Researcher: The target is the antirestriction protein ArdA from Eubacteriales: MLKLKAGCTVPFPEKLSEGYTYDEPWFQANVDADKIERVIAHFISLHNEPLFFILELPTNFKYETETAPGEVECLHKDIYYIDGCTQETALAILEKAAELLINDGMAEFGFGCHASKDEIMAGKYNVVDIYTHDKDLYDGFFETHGIERTEPLVTAWQTFSEEHYGECSRIDTDGKSVYDIPEMLKDRGIYFAERRER

The starting nanobody, numbered sequentially, is: DVQLQASGGGSVQAGGSLRLSCVASQNIQNFKNVGWYRQVPGSQRERVALIYSLSYYLAGSVEGRFTISRDNAKNSIYLQMNNLKPEDSAVYYCRAVDDYDYWGQGTQVTVSS

A model of the two together, with the target as the first chain:
């Protein structure tokens, strides 16, 4: 059974397990919450510099509206980047932000390589996506972490229905939230890139 | 509930051009990827082109002839098809992926010799 991120619940957790699929140019995986950081660190180590960091935050609660009973839905999201990272800098960013980002149920984040355009994104409900033009670079990548190829992959999203769906929530750690991350990383050159409307 | 409306198909002679359009019911910037697939009767759907993040994909059989693009203001993706060949004849489907997988209804492209 998949170890869920602290910030999410699902109606049928017994249907979820670690696994990955590939549909060129794209890997999709269910990753245990306690493996997400090292899977991302592995991605960073595979790629030539410079790398980039991307952070996708739903906007401030003041602008959210209720869309279903007991749910708060974000109207838009804010996109932040750090460009021009060395591998060492990318790993330092990950180490500093990973606990907040992985525990939080609503934030999404990742890293990419400027030259190859390969990227990894950690999303909601333990789903991790990798885009690549070079599938062979990832031979054994997931298996190193005990994650096996699975056809078909069942993500939490495929288990939801109108009557039974998951919930995502904010998780604070040591008095900080994912909304503190831009300030925490300002010396690393994080910048607000855009607001995407729903 | 995401809806995708594909259009722009038609009949054209070999060497001709067509431009397919797909309009999404929500902001296309929020999808993980968007693109075009095609299907000939009796075959599986094949990937033709995708846009994702900072990059794009084109199938080898269409590289140099097709171009994929998007217009975020119109919530639309496009497939410009140049130098069309009879083997490009198919129903073309747009697809958008966020955490769910969405397909348009398809538009027929027929290329005559």
């Amino acid at each position: 059974m998949l170890k869920l991120k602290a910030g999410c619940t699902v109606p049928f957790p017994e249907k979820l397990s670690e696994g990955y699929t590939y549909d060129e140019p794209w890997f999709q995986a269910n990753v245990d919450a306690d493996k997400i950081e090292r899977v991302i660190a592995h991605f960073i180590s595979l790629h030539n510099e410079p790398l980039f960091f991307i952070l996708e935050l739903p906007t401030n609660f003041k602008y959210e509206t209720e869309t279903a009973p007991g749910e708060v839905e974000c109207l838009h999201k804010d996109i932040y980047y750090i460009d021009g990272c060395t591998q060492e800098t990318a790993l330092a960013i990950l180490e500093k932000a990973a606990e907040l980002l992985i525990n939080d149920g609503m934030a999404e984040f990742g890293f990419g390589c400027h030259a190859s355009k390969d990227e990894i994104m950690a999303g909601k409900y333990n789903v991790v996506d990798i885009y690549t033009h070079d599938k062979d670079l990832y031979d054994g990548f997931f298996e190193t972490h005990g994650i096996e190829r699975t056809e078909p992959l069942v993500t939490a999203w495929q288990t939801f229905s109108e009557e039974h769906y998951g919930e995502c929530s904010r998780i604070d750690t040591d008095g900080k939230s994912v909304y503190d991350i831009p300030e925490m990383l300002k010396d690393r050159g994080i910048y607000f890139a855009e607001r995407r409307e729903r | 509930d995401v809806q995708l409306q594909a259009s722009g198909g038609g009949s054209v002679q070999a060497g001709g051009s067509l431009r397919l359009s797909c309009v999404a019911s929500q902001n296309i910037q929020n999808f993980k990827n968007v693109g075009w697939y095609r299907q000939v009767p009796g075959s599986q759907r094949e990937r033709v082109a995708l846009i994702y993040s900072l990059s794009y994909y084109l199938a080898g059989s269409v590289e140099g002839r097709f171009t994929i693009s998007r217009d975020n203001a119109k919530n639309s993706i496009y497939l410009q098809m140049n130098n069309l060949k009879p083997e490009d004849s198919a129903v073309y489907y747009c697809r958008a992926v966020d955490d769910y997988d969405y397909w348009g209804q398809g538009t027929q492209v027929t290329v005559s010799s």

Modeller: Every structure and binding outcome here is a prediction, not a measurement.

Researcher: What do D99N and Y100S do in the binder's CDR3?

Modeller: The modelled interaction gets much weaker. N99 keeps the hydrogen bond and packing that aspartate had with target W157, but S100 gives up tyrosine's packing on that ring. Binder Q29 also loses its hydrogen bond to target E194. The lost packing is a plausible cause, though the mutations aren't tested apart here.

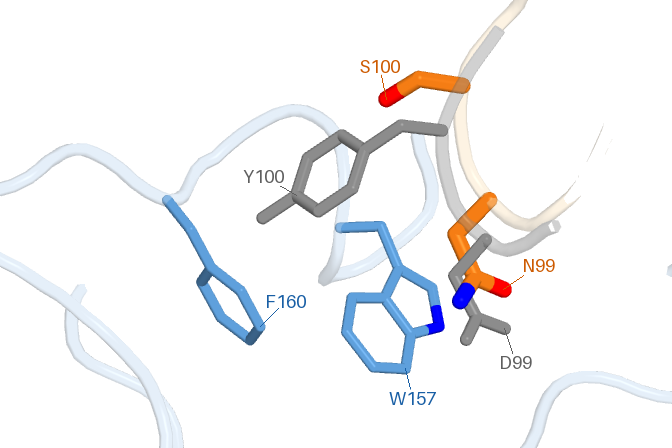
D99N and Y100S beside W157 and F160, with old side chains gray, new ones orange and target residues blue. Each close-up shows one of several predicted models, with close polar atoms joined by dashes; the description keeps to bonds found in a majority of the models.

Researcher: And S55D with Y56R, in CDR2?

Modeller: This mutant's modelled interaction is far weaker, with no reliable docking arrangement. Originally, S55 packs against target K117, and both S55 and the Y56 backbone hydrogen-bond to target H133. Either new charge might disturb that patch. We stay with the starting design.

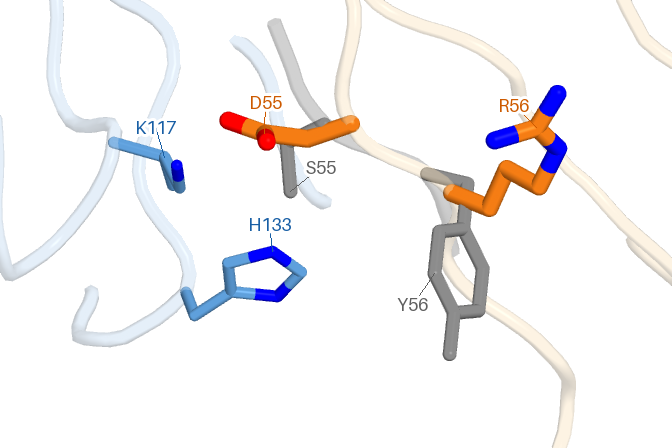
S55D and Y56R overlaid on the earlier pose, near target K117 and H133.

Researcher: How about L50Y in CDR2, together with D99L?

Modeller: Again the modelled interaction weakens sharply, and the binder cannot be placed with confidence. Tyrosine adds bulk where L50 rests on target P25, while leucine cannot make D99's side-chain hydrogen bond to target W157. Either could be responsible.

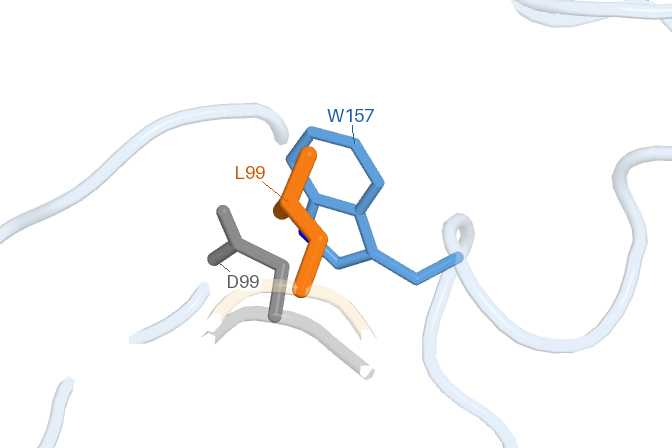
D99L overlaid on the earlier pose, beside target W157.

Researcher: What happens with N27Y in CDR1?

Modeller: It weakens the modelled interaction. Asparagine hydrogen-bonds to the backbone of target E197, whereas tyrosine only packs against E197 and R198. Binder Q29's bond to target E194 goes too. Extra surface apparently doesn't make up for those polar contacts.

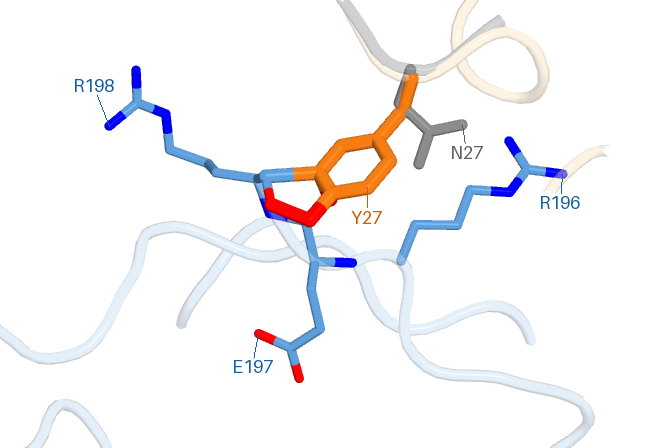
N27Y with target R196, E197 and R198.

Researcher: And Y100F, which removes just a hydroxyl?

Modeller: The modelled interaction gets weaker. Both rings pack on target W157, so the contacts don't explain the drop.

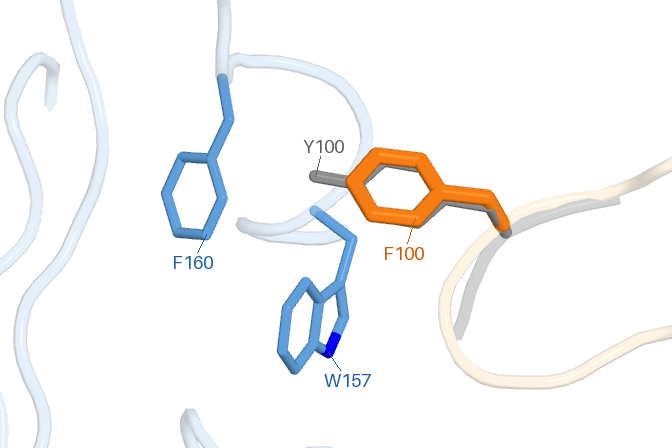
Y100F next to target W157 and F160.

Researcher: What about D99L alone?

Modeller: The modelled interaction becomes much weaker, and no trustworthy pose emerges. Leucine removes a negative charge near target E108, but also the ability to hydrogen-bond with target W157, which suggests this position needs a polar group. This mutation suffices to upset docking without L50Y.

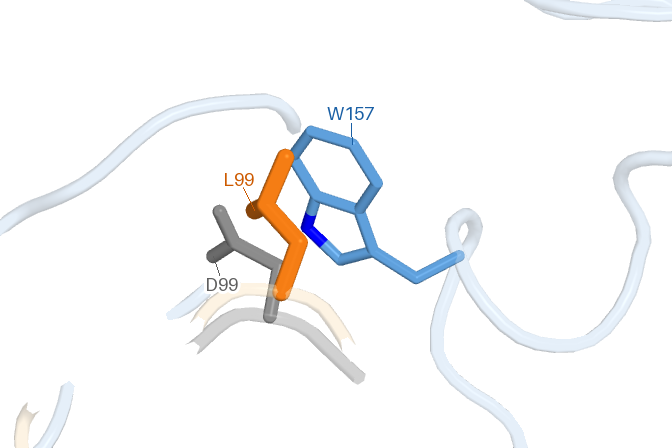
D99L superimposed on the earlier pose, with target W157.

Researcher: Suppose Y52W in CDR2 is combined with D99N?

Modeller: The modelled interaction gets stronger, and this becomes the working design. W52 keeps tyrosine's packing on target P25 and Y131, and trades a hydrogen bond to H133 for packing against it. N99 still bonds to target W157, without the like charge near E108. Both could help, evidently outweighing losses such as binder R95's salt bridge to target D23, but I can't divide the credit.

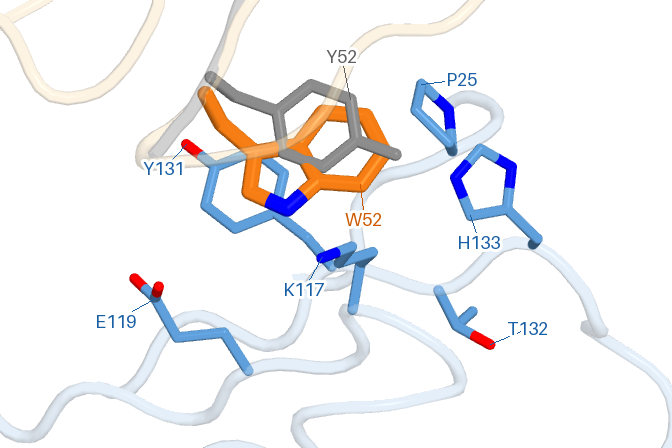
Y52W among target P25, K117, E119, Y131, T132 and H133.

Researcher: From there, what do R95S and Y100E do in CDR3?

Modeller: The modelled interaction stays about level. R95 now only grazes target D23 and W26, so serine has little to lose. Y100 packs on target W157 and by now hydrogen-bonds to its backbone, while glutamate merely brushes target E71. N99's bond to W157 also disappears. The contacts don't explain why this costs so little, and neither mutation is kept.

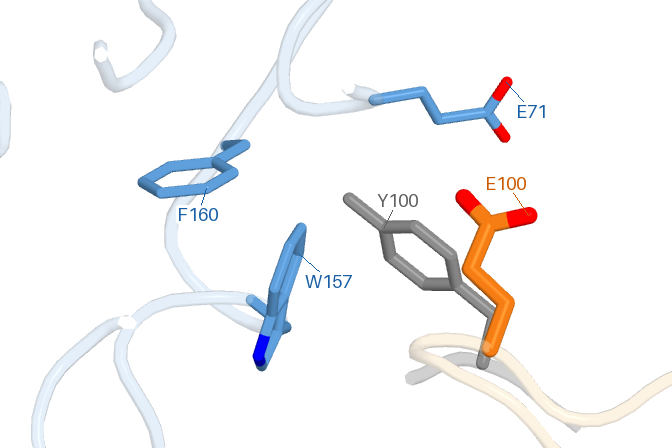
Y100E with target E71, W157 and F160.

Researcher: And Y56S in CDR2?

Modeller: There is little change in the modelled interaction. Y56 bonds to target H133 through its backbone, so its ring may matter little. S56 hardly reaches H133, but binder K32 regains a backbone bond to target Y131, and R95 its salt bridge to target D23. Tyrosine stays.

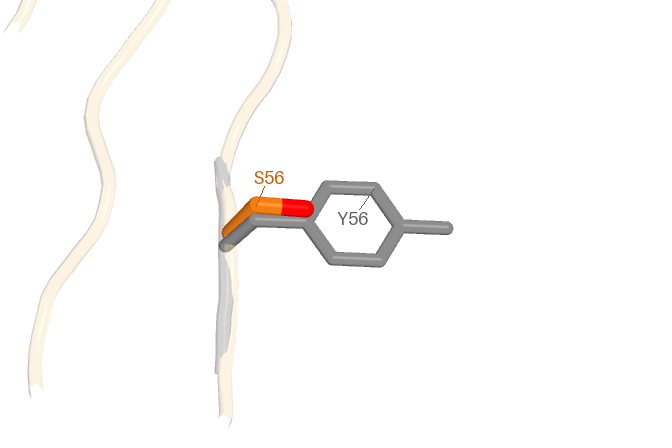
Y56S, with no target residue near enough to be drawn.

Researcher: What does S53R do in the same loop?

Modeller: It strengthens the modelled interaction and joins the working design. Serine offers a hydrogen bond to target E119. Arginine forms salt bridges with both E119 and E56 and packs on target I54, while binder L54 gains packing on target F52 and K117. A long, positive side chain seems to suit this acidic patch, despite the nearby positive charge of target R196.

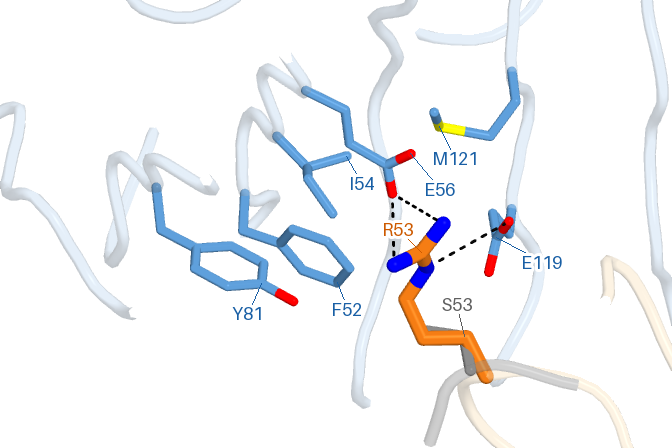
S53R among target F52, I54, E56, Y81, E119 and M121.

Researcher: How does S55G fare alongside R95H?

Modeller: The modelled interaction gets stronger, and both are carried forward. Glycine gives up serine's packing and hydrogen bond with target H133 and only skims K117. H95 has no lasting contact, where arginine had scarcely any. The gains lie nearby: W52 packs on target E119, L54 on target G112, and the Y56 backbone bonds to H133. Glycine may let CDR2 settle closer, though its effect isn't isolated.

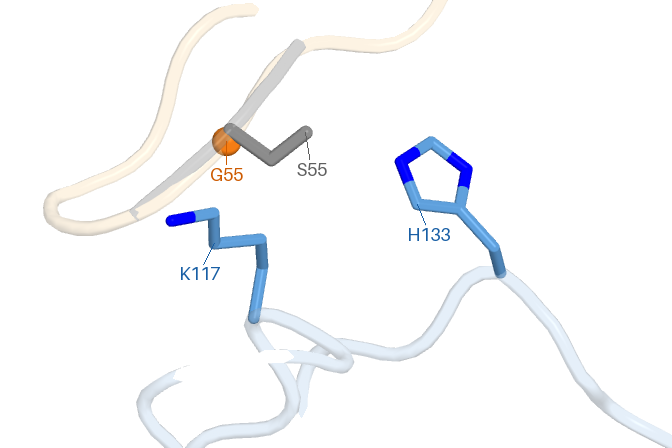
S55G beside target K117 and H133.

Researcher: What about Y100H?

Modeller: It leaves the modelled interaction essentially unchanged. Histidine still packs on target W157 but lacks tyrosine's hydrogen bond to that residue's backbone, so the bond looks dispensable here. The working design keeps Y100.

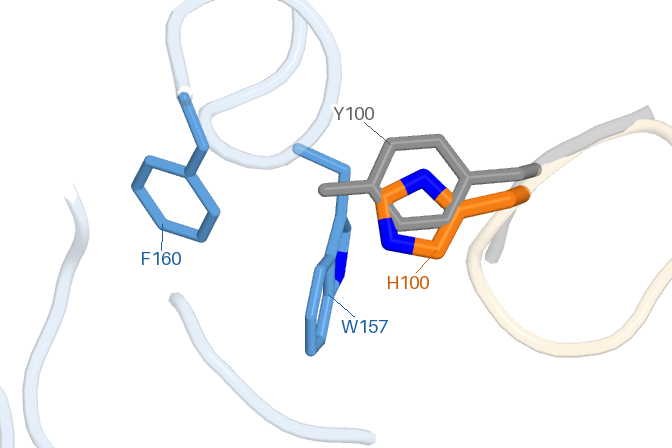
Y100H beside target W157 and F160.

Researcher: And L54Y in CDR2?

Modeller: The modelled interaction is about the same. Leucine packs on target F52, G112 and K117. Tyrosine keeps F52 and exchanges the others for packing and a hydrogen bond with target Y81, while binder W52 loses contact with target E119. It looks like an even trade, and leucine remains.

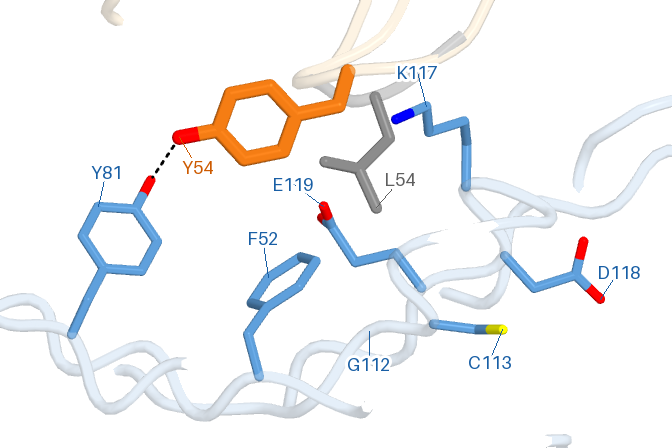
L54Y with nearby target residues including F52, Y81, G112 and K117.

Researcher: What if G55R is paired with Y100F?

Modeller: That makes the modelled interaction far weaker. R55 packs on target K117 and bonds to its backbone, but binder W52 loses its own bond there. F100 keeps the packing on target W157 without the hydrogen bond, and binder Q29 and N30 lose contacts with target R196. Arginine may crowd the loop, but Y100F was unfavorable alone in the starting design, so both may contribute.

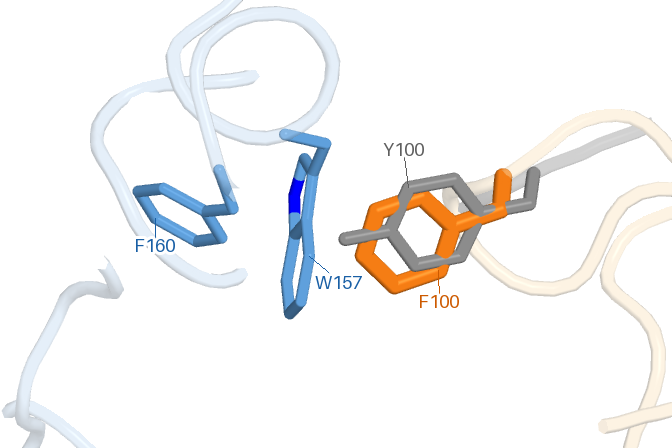
Y100F with target W157 and F160.

Researcher: How does L54F compare with the working design?

Modeller: No real difference appears in the modelled interaction. Like tyrosine, phenylalanine packs on target F52 and Y81 in place of leucine's F52, G112 and K117. This site seems to accept several large hydrophobic side chains, and L54 stays.

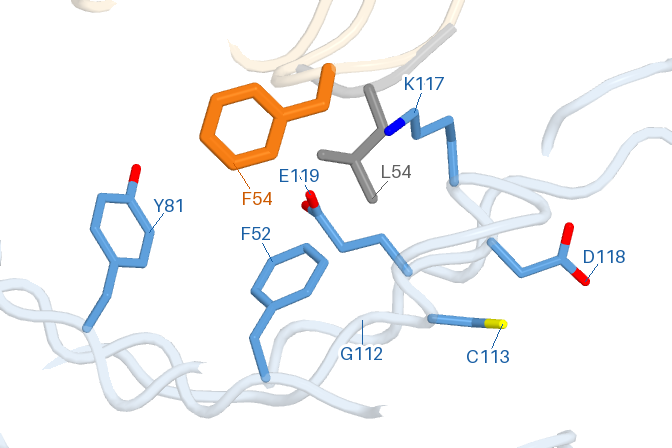
L54F with surrounding target residues including F52, Y81, G112 and K117.

Researcher: And N30W in CDR1?

Modeller: The modelled interaction holds roughly steady. Asparagine packs on target R196 and hydrogen-bonds to the E197 backbone. Tryptophan spreads across target L75 to K77 and R196 to R198, but drops that bond, and binder N99 loses its bond to target W157. The gains and losses may cancel, and the mutation isn't kept.

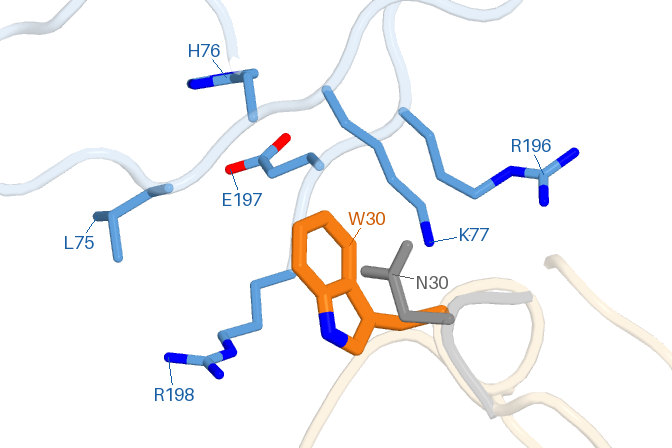
N30W against target L75, H76, K77, R196, E197 and R198.

Researcher: Which design comes out best overall?

Modeller: The one carrying Y52W, S53R, S55G, R95H and D99N. Its modelled interaction is much stronger than the starting design's, and its interface is predicted with confidence: DVQLQASGGGSVQAGGSLRLSCVASQNIQNFKNVGWYRQVPGSQRERVALIWRLGYYLAGSVEGRFTISRDNAKNSIYLQMNNLKPEDSAVYYCHAVDNYDYWGQGTQVTVSS

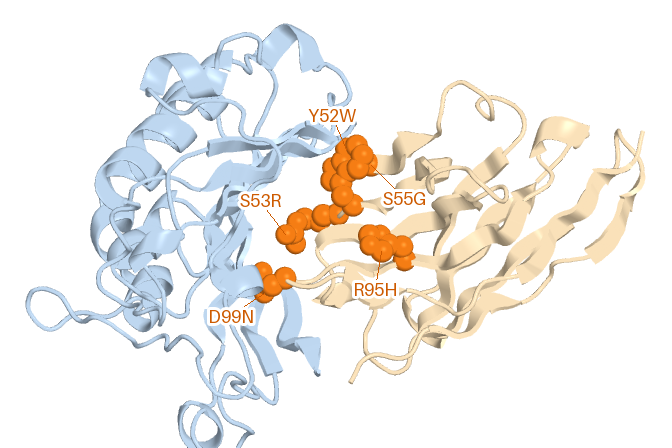
The final complex, with the target pale blue, the binder pale orange and side chains that differ from the start as orange spheres.

Researcher: So what does this target want from a binder?

Modeller: In CDR2, the predictions favor arginine at 53 for target E56 and E119, and a large hydrophobic residue at 54 against target F52. They also favor tryptophan at 52, across target P25, Y131 and H133, and glycine at 55, though each arrived with another mutation.

In CDR3, they favor a small polar residue such as asparagine at 99 to hydrogen-bond with target W157, and tyrosine or histidine at 100 to pack on it, although glutamate was tolerated in one pairing. CDR1 holds the target's R196 and E197 through N27, Q29 and N30. Binder K32 and R47 form salt bridges with target D129 and D23, and N33 bonds to target Y131, but those three positions were never varied.

The predictions argue against leucine at 99, tyrosine at 27 and phenylalanine at 100. They also suggest caution with charged residues at 55 and serine at 100, which appeared only in double mutants.